# Minibinder design against cytochrome c

The target was cytochrome c from Sphingomonadales, possibly a single domain of it.

Target sequence: MIKFLPLRASRIALLPLLTLAACSSEPEAADLPYGTVQQMMANEVQPTTDIYWGAVRFESRLEPDGSVVEEEFEPRTDADWAKLVEAARKLQGFARDLQSEGYAKGRGDDWPVFANALEEVSKKAEQAALDQDPDAVFEVGGTVYNVCSACHQMYPPAQLEAATGDARST

Starting binder sequence: MSGFEFYAKYQMYSDLAELFLEKLKEFKEENPDIETISHKKLADLAKEFAEENDLDLDDNDIANILRISFKEKGVPKGDPKLDSFI

A model of the two together, with the target as the first chain:
């Protein structure tokens, strides 16, 4: 009758959590601190990068006489610049975390190359913000974009979606 | 609009500005005595470029392409030198 003991003893599965530390075939939550790669990109990397990308921009309009009118946006206060420095430092941390075993496992030799490229450009992004140089911030933002785009061509998000935890292959 | 999508659009404008440079080189070759170009003429050339390439660009797109083409900080107030683009 309680051949369904295993199902009702799903509470037993809770009790055998003792084996989780010894027999788990999946990475622990600490190995994937931001969840899947897709979750990390959506919840951490993109919002952080958007802080940096939103700081320096221009908007252009064409007047009826053919002249261009431009509005420029750039950080104004030390607090504004500090947010960019913080964003760039967070990106460096994410780039290092992407190279950790939990995120890099099973993704081949190109994965750490792209992650290292992100770390290096994020260092340049930090320096541009420390220098309070809006032209440098805008230029390096384009380089960040190129790194992100190149990685997504090799590792399309749709292909990553099938690998829950991203490190399942081992 | 995300920052990724915003930079993708800026990249498109940068690519189009580079192609528009060829239009400006042709204009200079056809008009060797012209030293400066009015903003109105520059905008007309950019719209002509868009039409010739079957590009569906609005005035804001044209403005962005022209802004990138100036290569200097800010929009020139007077008639820019044609050589400053080349």
């Amino acid at each position: 009758m309680i051949k369904f003991l295993p199902l009702r003893a799903s509470r037993i599965a809770l009790l055998p959590l003792l084996t989780l530390a010894a027999c788990s075939s999946e990475p622990e939550a600490a190995d994937l601190p931001y969840g899947t790669v897709q979750q990390m990109m959506a919840n951490e990397v993109q919002p952080t990068t958007d802080i940096y990308w939103g700081a320096v921009r221009f908007e252009s309009r064409l007047e009826p006489d053919g002249s261009v009118v431009e509005e420029e946006f750039e950080p104004r206060t030390d607090a504004d610049w500090a947010k960019l420095v913080e964003a760039a430092r967070k990106l460096q941390g994410f780039a290092r975390d992407l190279q950790s075993e939990g995120y890099a496992k099973g993704r081949g030799d190109d994965w750490p190359v792209f992650a290292n490229a992100l770390e290096e450009v994020s260092k340049k992004a930090e320096q541009a913000a420390l220098d309070q140089d809006p032209d440098a911030v805008f230029e390096v933002g384009g380089t960040v974009y190129n790194v992100c785009s190149a990685c997504h061509q090799m590792y399309p998000p749709a292909q990553l979606e099938a690998a829950t935890g991203d490190a399942r292959s081992t | 609009m995300s920052g990724f999508e915003f930079y993708a659009k800026y990249q498109m404008y940068s690519d189009l500005a580079e192609l528009f440079l060829e239009k400006l080189k042709e204009f200079k070759e056809e008009n060797p005595d012209i030293e400066t170009i009015s903003h109105k003429k520059l905008a007309d050339l950019a719209k002509e470029f868009a039409e010739e390439n079957d590009l569906d660009l609005d005035d804001n797109d044209i403005a962005n392409i022209l802004r990138i083409s100036f290569k200097e900080k800010g929009v020139p107030k007077g008639d820019p030198k044609l050589d400053s683009f080349i």

Every structure and binding outcome described here was predicted by computation, and none was measured.

Round 1. The first swap was Tyr7Asn, in the binder's first helix. The tyrosine had lain against target Trp53, Phe138, Gly141, Gly142 and Tyr145 and hydrogen-bonded to the Phe138 backbone. The calculation disfavored the swap, so the starting design remained the running best. Asn7 reached only Trp53 and Tyr145, and binder Gly3 lost its backbone hydrogen bond to target Asp50. Asparagine was probably too short to stand in for the ring.

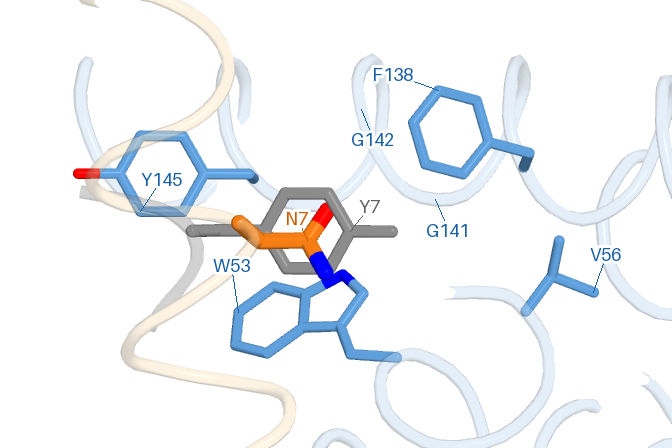
Tyr7Asn, with the old side chain in gray, the new one in orange, and target residues including Trp53, Phe138 and Tyr145 in blue. The close-ups each come from a single predicted structure, whose polar contacts are dashed; the description keeps to bonds found in a majority of the models.

Round 2. Tyr7Gln replaced the same tyrosine between target Trp53, Phe138 and Tyr145. It was computed to be favorable and became the running best. Gln7 kept the same partners as Asn7, but elsewhere binder Phe6 and Ile68 gained contact with target Phe58, and binder Asn64 hydrogen-bonded to target Ser60. The longer amide may have filled the site adequately while letting the binder settle against the target's strands.

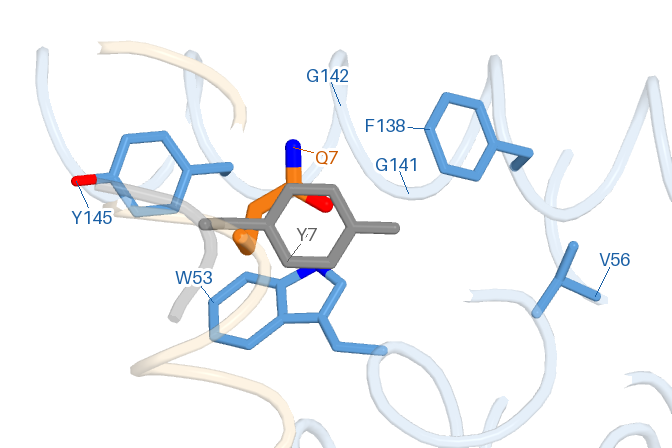
Tyr7Gln beside target Trp53, Phe138, Gly141, Gly142 and Tyr145.

Round 3. Phe6Arg changed a first-helix residue that had touched target Arg57, Phe58 and Phe138. The calculation favored it, and it was carried forward. Arg6 touched only Arg57, despite their like charges. Binder Tyr10 gained a hydrogen bond to the target Phe58 backbone, while binder Phe4 lost a backbone hydrogen bond to target Asp50. Arginines can stack, but the benefit may have come from Tyr10 instead.

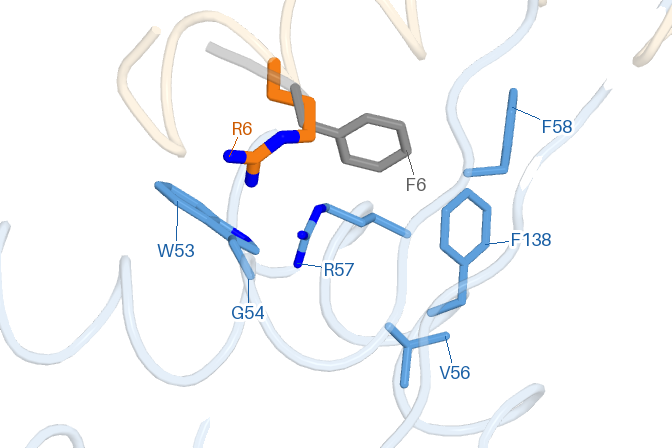
Phe6Arg with target Trp53, Arg57, Phe58 and Phe138.

Round 4. His39Asn and Lys73Tyr were made together. His39, in the second helix, had rested on target Ser67, while loop residue Lys73 had no lasting target contact. The pair was computed to be favorable, and both swaps entered the running best. Asn39 touched target Gly66 and Ser67, and binder Lys40 formed a backbone-to-backbone hydrogen bond with target Asp65. Tyr73 found no stable partner. A closer fit around this target turn was plausible, though neither swap was tested alone.

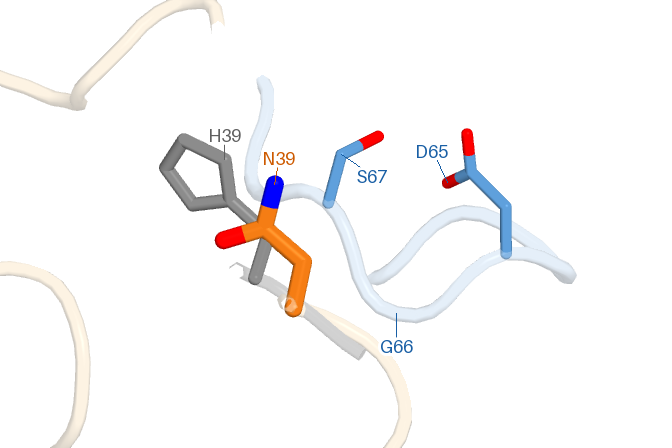
His39Asn next to target Asp65, Gly66 and Ser67.

Round 5. Gly78Asn altered a binder loop position that made no persistent contact with the target. It was disfavored by the calculation and dropped. Asn78 made none either, so the contacts did not explain the result. The loop may have relied on backbone angles that glycine adopts most easily.

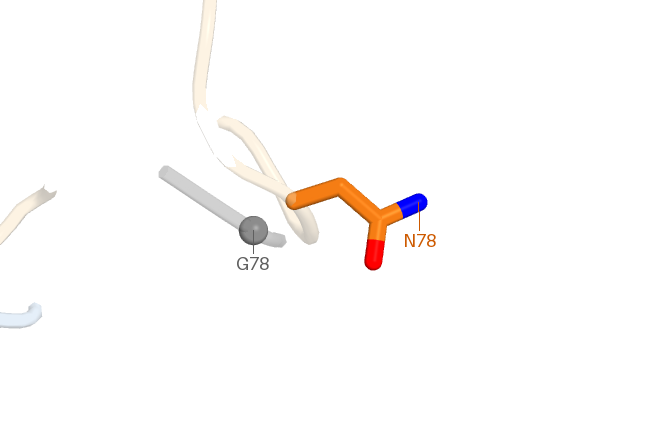
Gly78Asn, with no target residue near enough to be drawn.

Round 6. Gly78Asn was paired with Ser84Ala, both at loop positions without a regular target partner. The combination was computed to be unfavorable. Neither new residue engaged the target, yet binder Phe4 lost target His152 and binder Tyr10 lost target Arg57. This suggested an indirect shift of the first helix, with the share of Ser84Ala unknown.

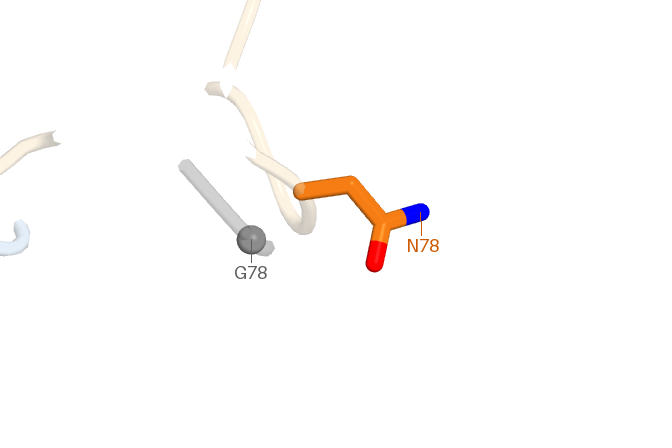
The Gly78Asn site in the double variant, with no target residue in drawing range.

Round 7. Ala63Asn changed a third-helix alanine tucked among target Ser60, Arg61, Leu62 and Val68. The calculation strongly disfavored it. Asn63 retained only Val68. Binder Asn39 lost target Ser67, binder Lys40 lost its backbone bond to target Asp65, and binder Phe4 lost target His152. The site seemed to have room for a methyl group but not for a larger, polar amide.

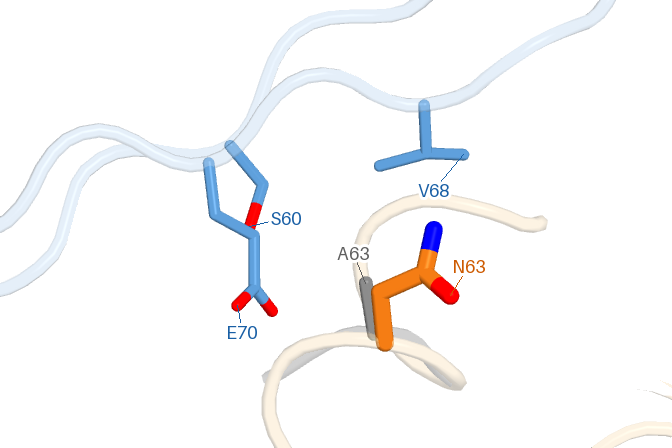
Ala63Asn near target Ser60, Val68 and Glu70, with the old binder laid onto the new pose.

Round 8. Tyr10Phe removed the hydroxyl from a first-helix residue that had contacted target Arg57, Phe58 and Phe138 and hydrogen-bonded to the Phe58 backbone. This swap was computed to be unfavorable. Phe10 touched only Phe138, and binder Asn64 lost a hydrogen bond to target Ser60. The hydroxyl probably tethered the ring to the target strand, which phenylalanine could not do.

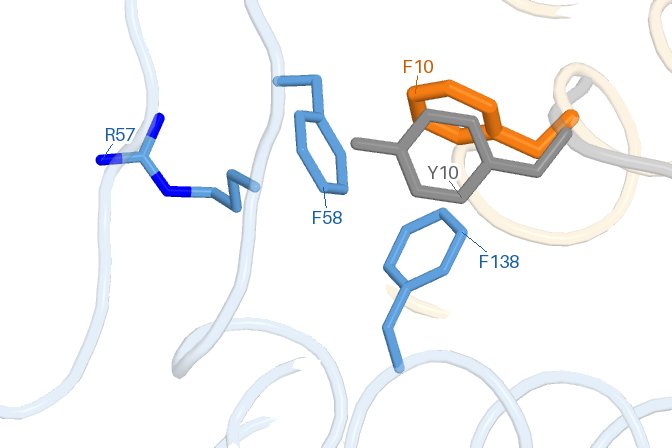
Tyr10Phe with target Arg57, Phe58 and Phe138.

Round 9. Asp59Ser and Asn64Gln were both in the third helix. Asp59 had touched target Leu62, while Asn64 had lain against target Phe58 and hydrogen-bonded to the backbone and side chain of target Ser60. The pair was disfavored by the calculation. Ser59 still touched Leu62, and Gln64 touched Ser60 but bonded to the Phe58 backbone instead. Binder Tyr10 lost its packing against target Arg57 and Phe58, and binder Arg67 lost a salt bridge to target Glu72. The longer amide may have upset the alignment, although the swaps were not separated.

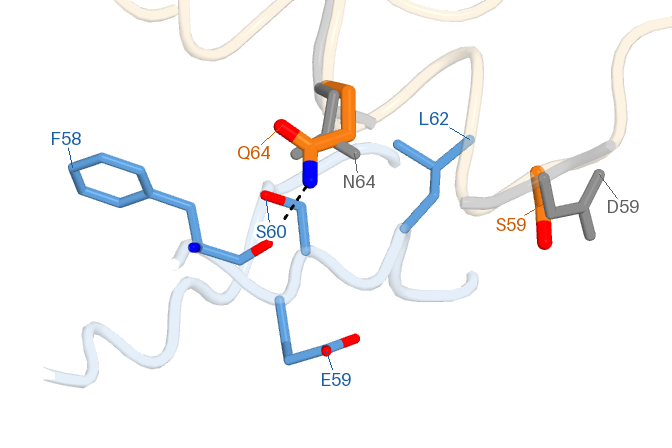
Asn64Gln and Asp59Ser along target Phe58, Glu59, Ser60 and Leu62.

Round 10. Asn64Phe put an aromatic ring in place of the amide that had bonded to target Ser60. The change was computed to be unfavorable. Phe64 lay against target Phe58 and Ser60 without hydrogen bonds, and binder Tyr10 and Arg67 lost the same contacts as in round 9. Nonpolar packing apparently could not replace the bonds to Ser60.

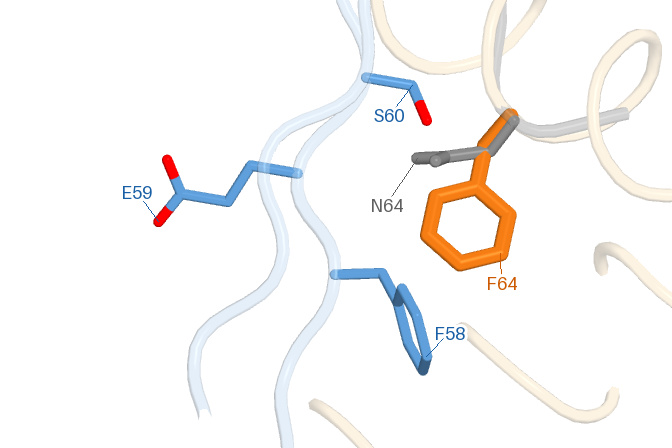
Asn64Phe beside target Phe58, Glu59 and Ser60.

Round 11. Arg6Glu was combined with Ala43Leu. Arg6 had sat against target Arg57, and second-helix Ala43 against target Leu62. The calculation disfavored the pair by a wide margin. The binder could not be placed reliably, so there were no new contacts to interpret. Glutamate might have been expected to attract Arg57, and leucine might have crowded Leu62, but neither effect could be established.

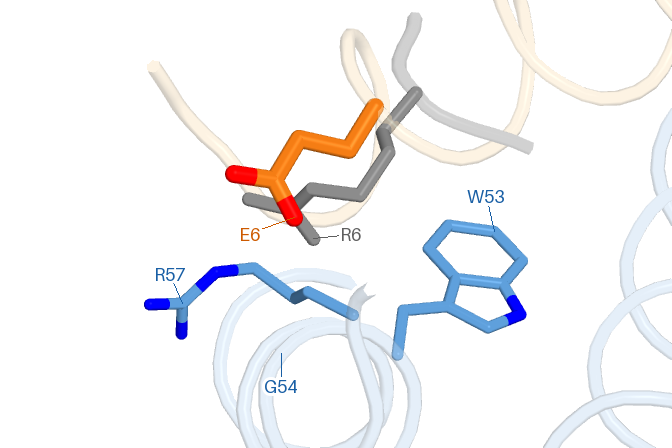
Arg6Glu with target Trp53, Gly54 and Arg57.

Round 12. Gln7Leu and Asn39Phe exchanged two amides for hydrophobic side chains. Gln7 had touched target Trp53 and Tyr145, and Asn39 had touched target Gly66 and Ser67. Together they were computed to be highly unfavorable. No trustworthy binding arrangement emerged. Branching at position 7 or bulk beside the target turn could have been responsible.

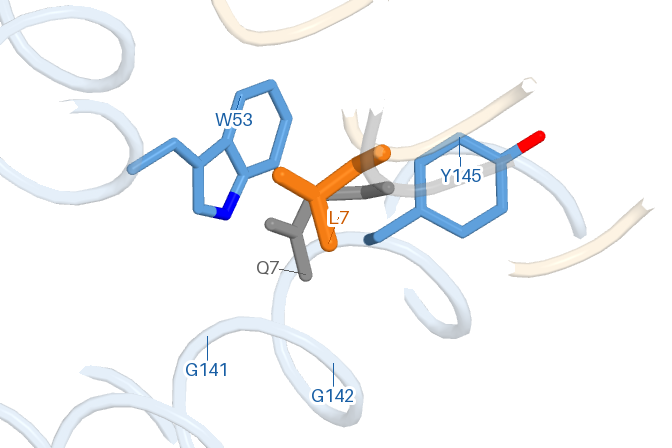
Gln7Leu with target Trp53, Gly141, Gly142 and Tyr145.

Round 13. Phe4Leu replaced a first-helix ring that had spanned target Trp53, Tyr145 and His152. The calculation disfavored the swap. Leu4 kept Trp53 and Tyr145 and made a backbone hydrogen bond to target Asp50, but missed His152. Binder Tyr10 lost its packing against target Arg57 and Phe58, and binder Arg67 its salt bridge to target Glu72. The broader, flat ring probably seated the helix better on this aromatic patch.

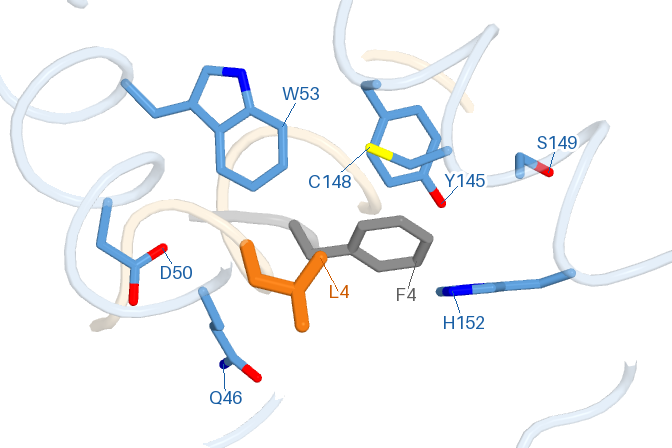
Phe4Leu among target residues including Asp50, Trp53, Tyr145 and His152.

Round 14. Arg6Asn and Asn39Lys changed the binder's contacts with target Arg57 and with target Gly66 and Ser67, respectively. This pair was strongly disfavored by the calculation. Both new residues kept those partners, and Asn6 added hydrogen bonds to the backbone of target Trp53 and Val56. The bond to target Asp50 moved from binder Gly3 to Phe4, while Phe4 lost target His152 and binder Tyr10 lost Arg57. The first helix may have shifted, but the contacts did not explain so large a penalty or single out either swap.

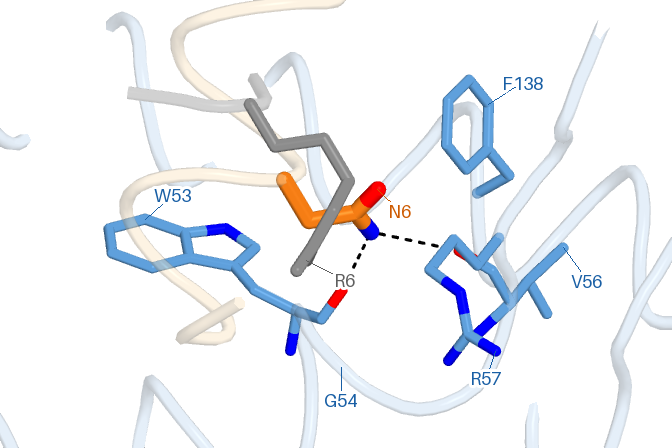
Arg6Asn near target Trp53, Val56 and Arg57.

Round 15. Ala43Asp placed a charge where the alanine methyl had met target Leu62. It was computed to be very unfavorable. The binder adopted a different pose, in which Asp43 only grazed target Gln153. Burying a carboxylate against leucine is costly, which likely made the earlier arrangement hard to keep.

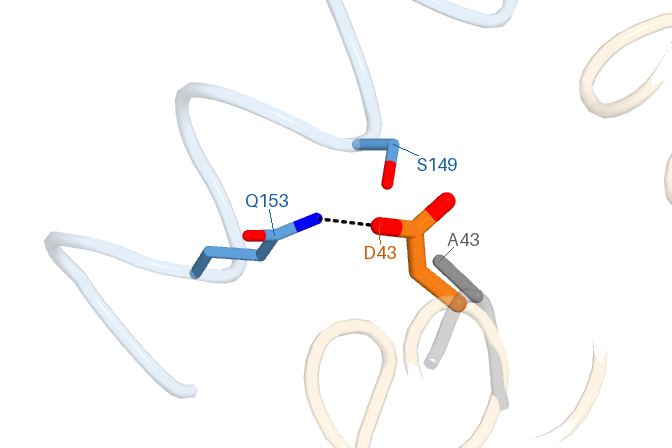
Ala43Asp near target Ser149 and Gln153, with the old binder laid onto the new pose.

Round 16. Gln11Asp was made alongside Ala63His. First-helix Gln11 had only brushed target Tyr145 and Asn146, whereas Ala63 had fitted among target Ser60, Arg61, Leu62 and Val68. The calculation heavily disfavored the variant and gave no dependable placement for it. Crowding at position 63 would agree with round 7, although a contribution from Asp11 could not be excluded.

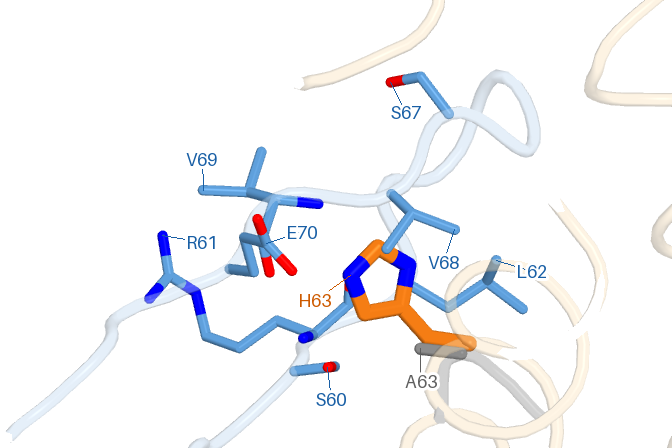
Ala63His near target Ser60, Arg61, Leu62 and Val68, with the variant laid onto the earlier design's pose.

Round 17. Asn64Met put a flexible, nonpolar chain where asparagine had touched target Phe58 and bonded to target Ser60. It was computed to be unfavorable. Met64 contacted target Phe58, Glu59 and Ser60 without hydrogen bonding, and binder Tyr10 lost target Arg57. The wider contact seemingly did not repay the lost polar bonds.

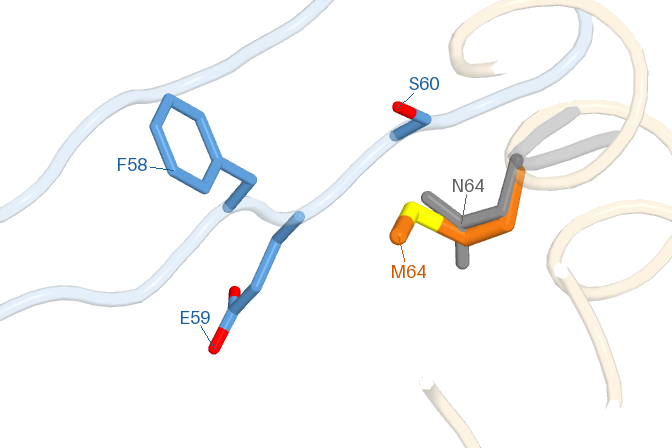
Asn64Met alongside target Phe58, Glu59 and Ser60.

Round 18. Asn64Tyr substituted a hydroxyl-bearing ring for the same amide beside target Phe58 and Ser60. The calculation disfavored it, leaving the running best unchanged. Tyr64 touched both residues but hydrogen-bonded to neither. Every replacement at this position had lost the Ser60 bonds, suggesting that they depended on asparagine's particular length and shape.

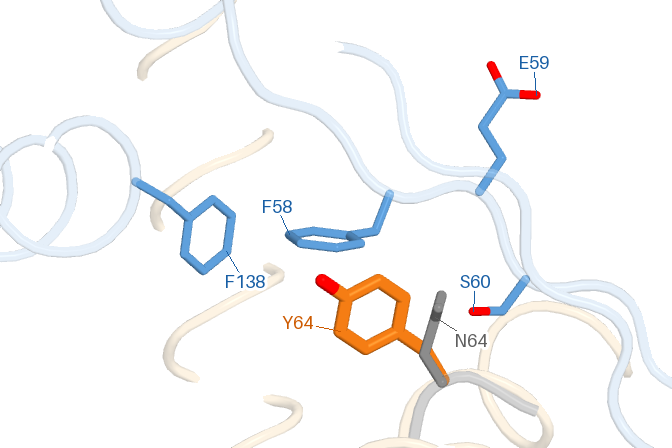
Asn64Tyr with target Phe58, Glu59, Ser60 and Phe138.

The overall best design was the one from round 4, carrying Phe6Arg, Tyr7Gln, His39Asn and Lys73Tyr. The calculation strongly favored it over the starting design, and its interface was predicted with confidence.

Final binder sequence: MSGFERQAKYQMYSDLAELFLEKLKEFKEENPDIETISNKKLADLAKEFAEENDLDLDDNDIANILRISFKEYGVPKGDPKLDSFI

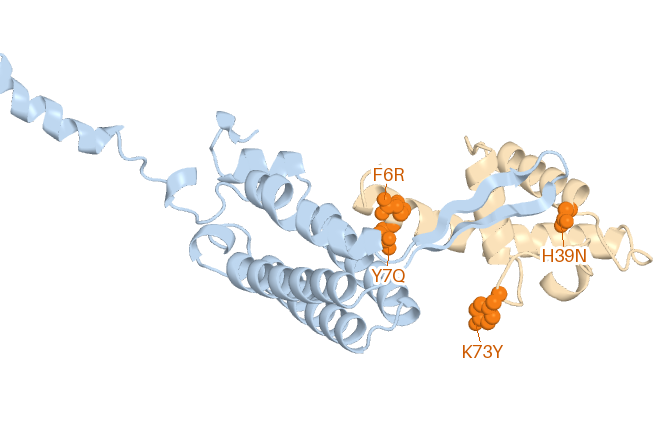
The whole final complex, with the target in pale blue, the binder in pale orange, and side chains that differ from the start as orange spheres.

The predictions favored a binder that covered two parts of the target. On the helical part, binder Phe4, Gln7 and Ala8 lay over the aromatic patch around target Trp53 and Tyr145. Position 4 did better with an aromatic ring than with leucine, and position 7 with glutamine than with tyrosine or asparagine. Binder Tyr10 linked target Phe138 to the strands and appeared to need its hydroxyl for the target Phe58 backbone. Arginine was favored over phenylalanine at position 6 even beside target Arg57, so charge alone was a poor guide there.

Along the target's strands, the predictions favored small nonpolar residues at binder positions 43 and 63, both against target Leu62, and asparagine at 64 to hydrogen-bond with target Ser60. Binder Asn39 and Lys40 met the turn around target Asp65, although Asn39 was favored only as a pair with Tyr73. Binder Ile62, Leu66, Ile68, Phe70 and Val75 supplied hydrophobic contacts across target Phe58, Leu62 and Val68, and binder Arg67 formed salt bridges with target Glu70 and Glu72, but these six positions were never varied.

The predictions argued most clearly against a negative charge at position 43 and a larger polar side chain at 63. They also disfavored trading the hydrogen bonds at 10 or 64 for packing alone, and replacing loop Gly78 with asparagine, even though it lay away from the interface.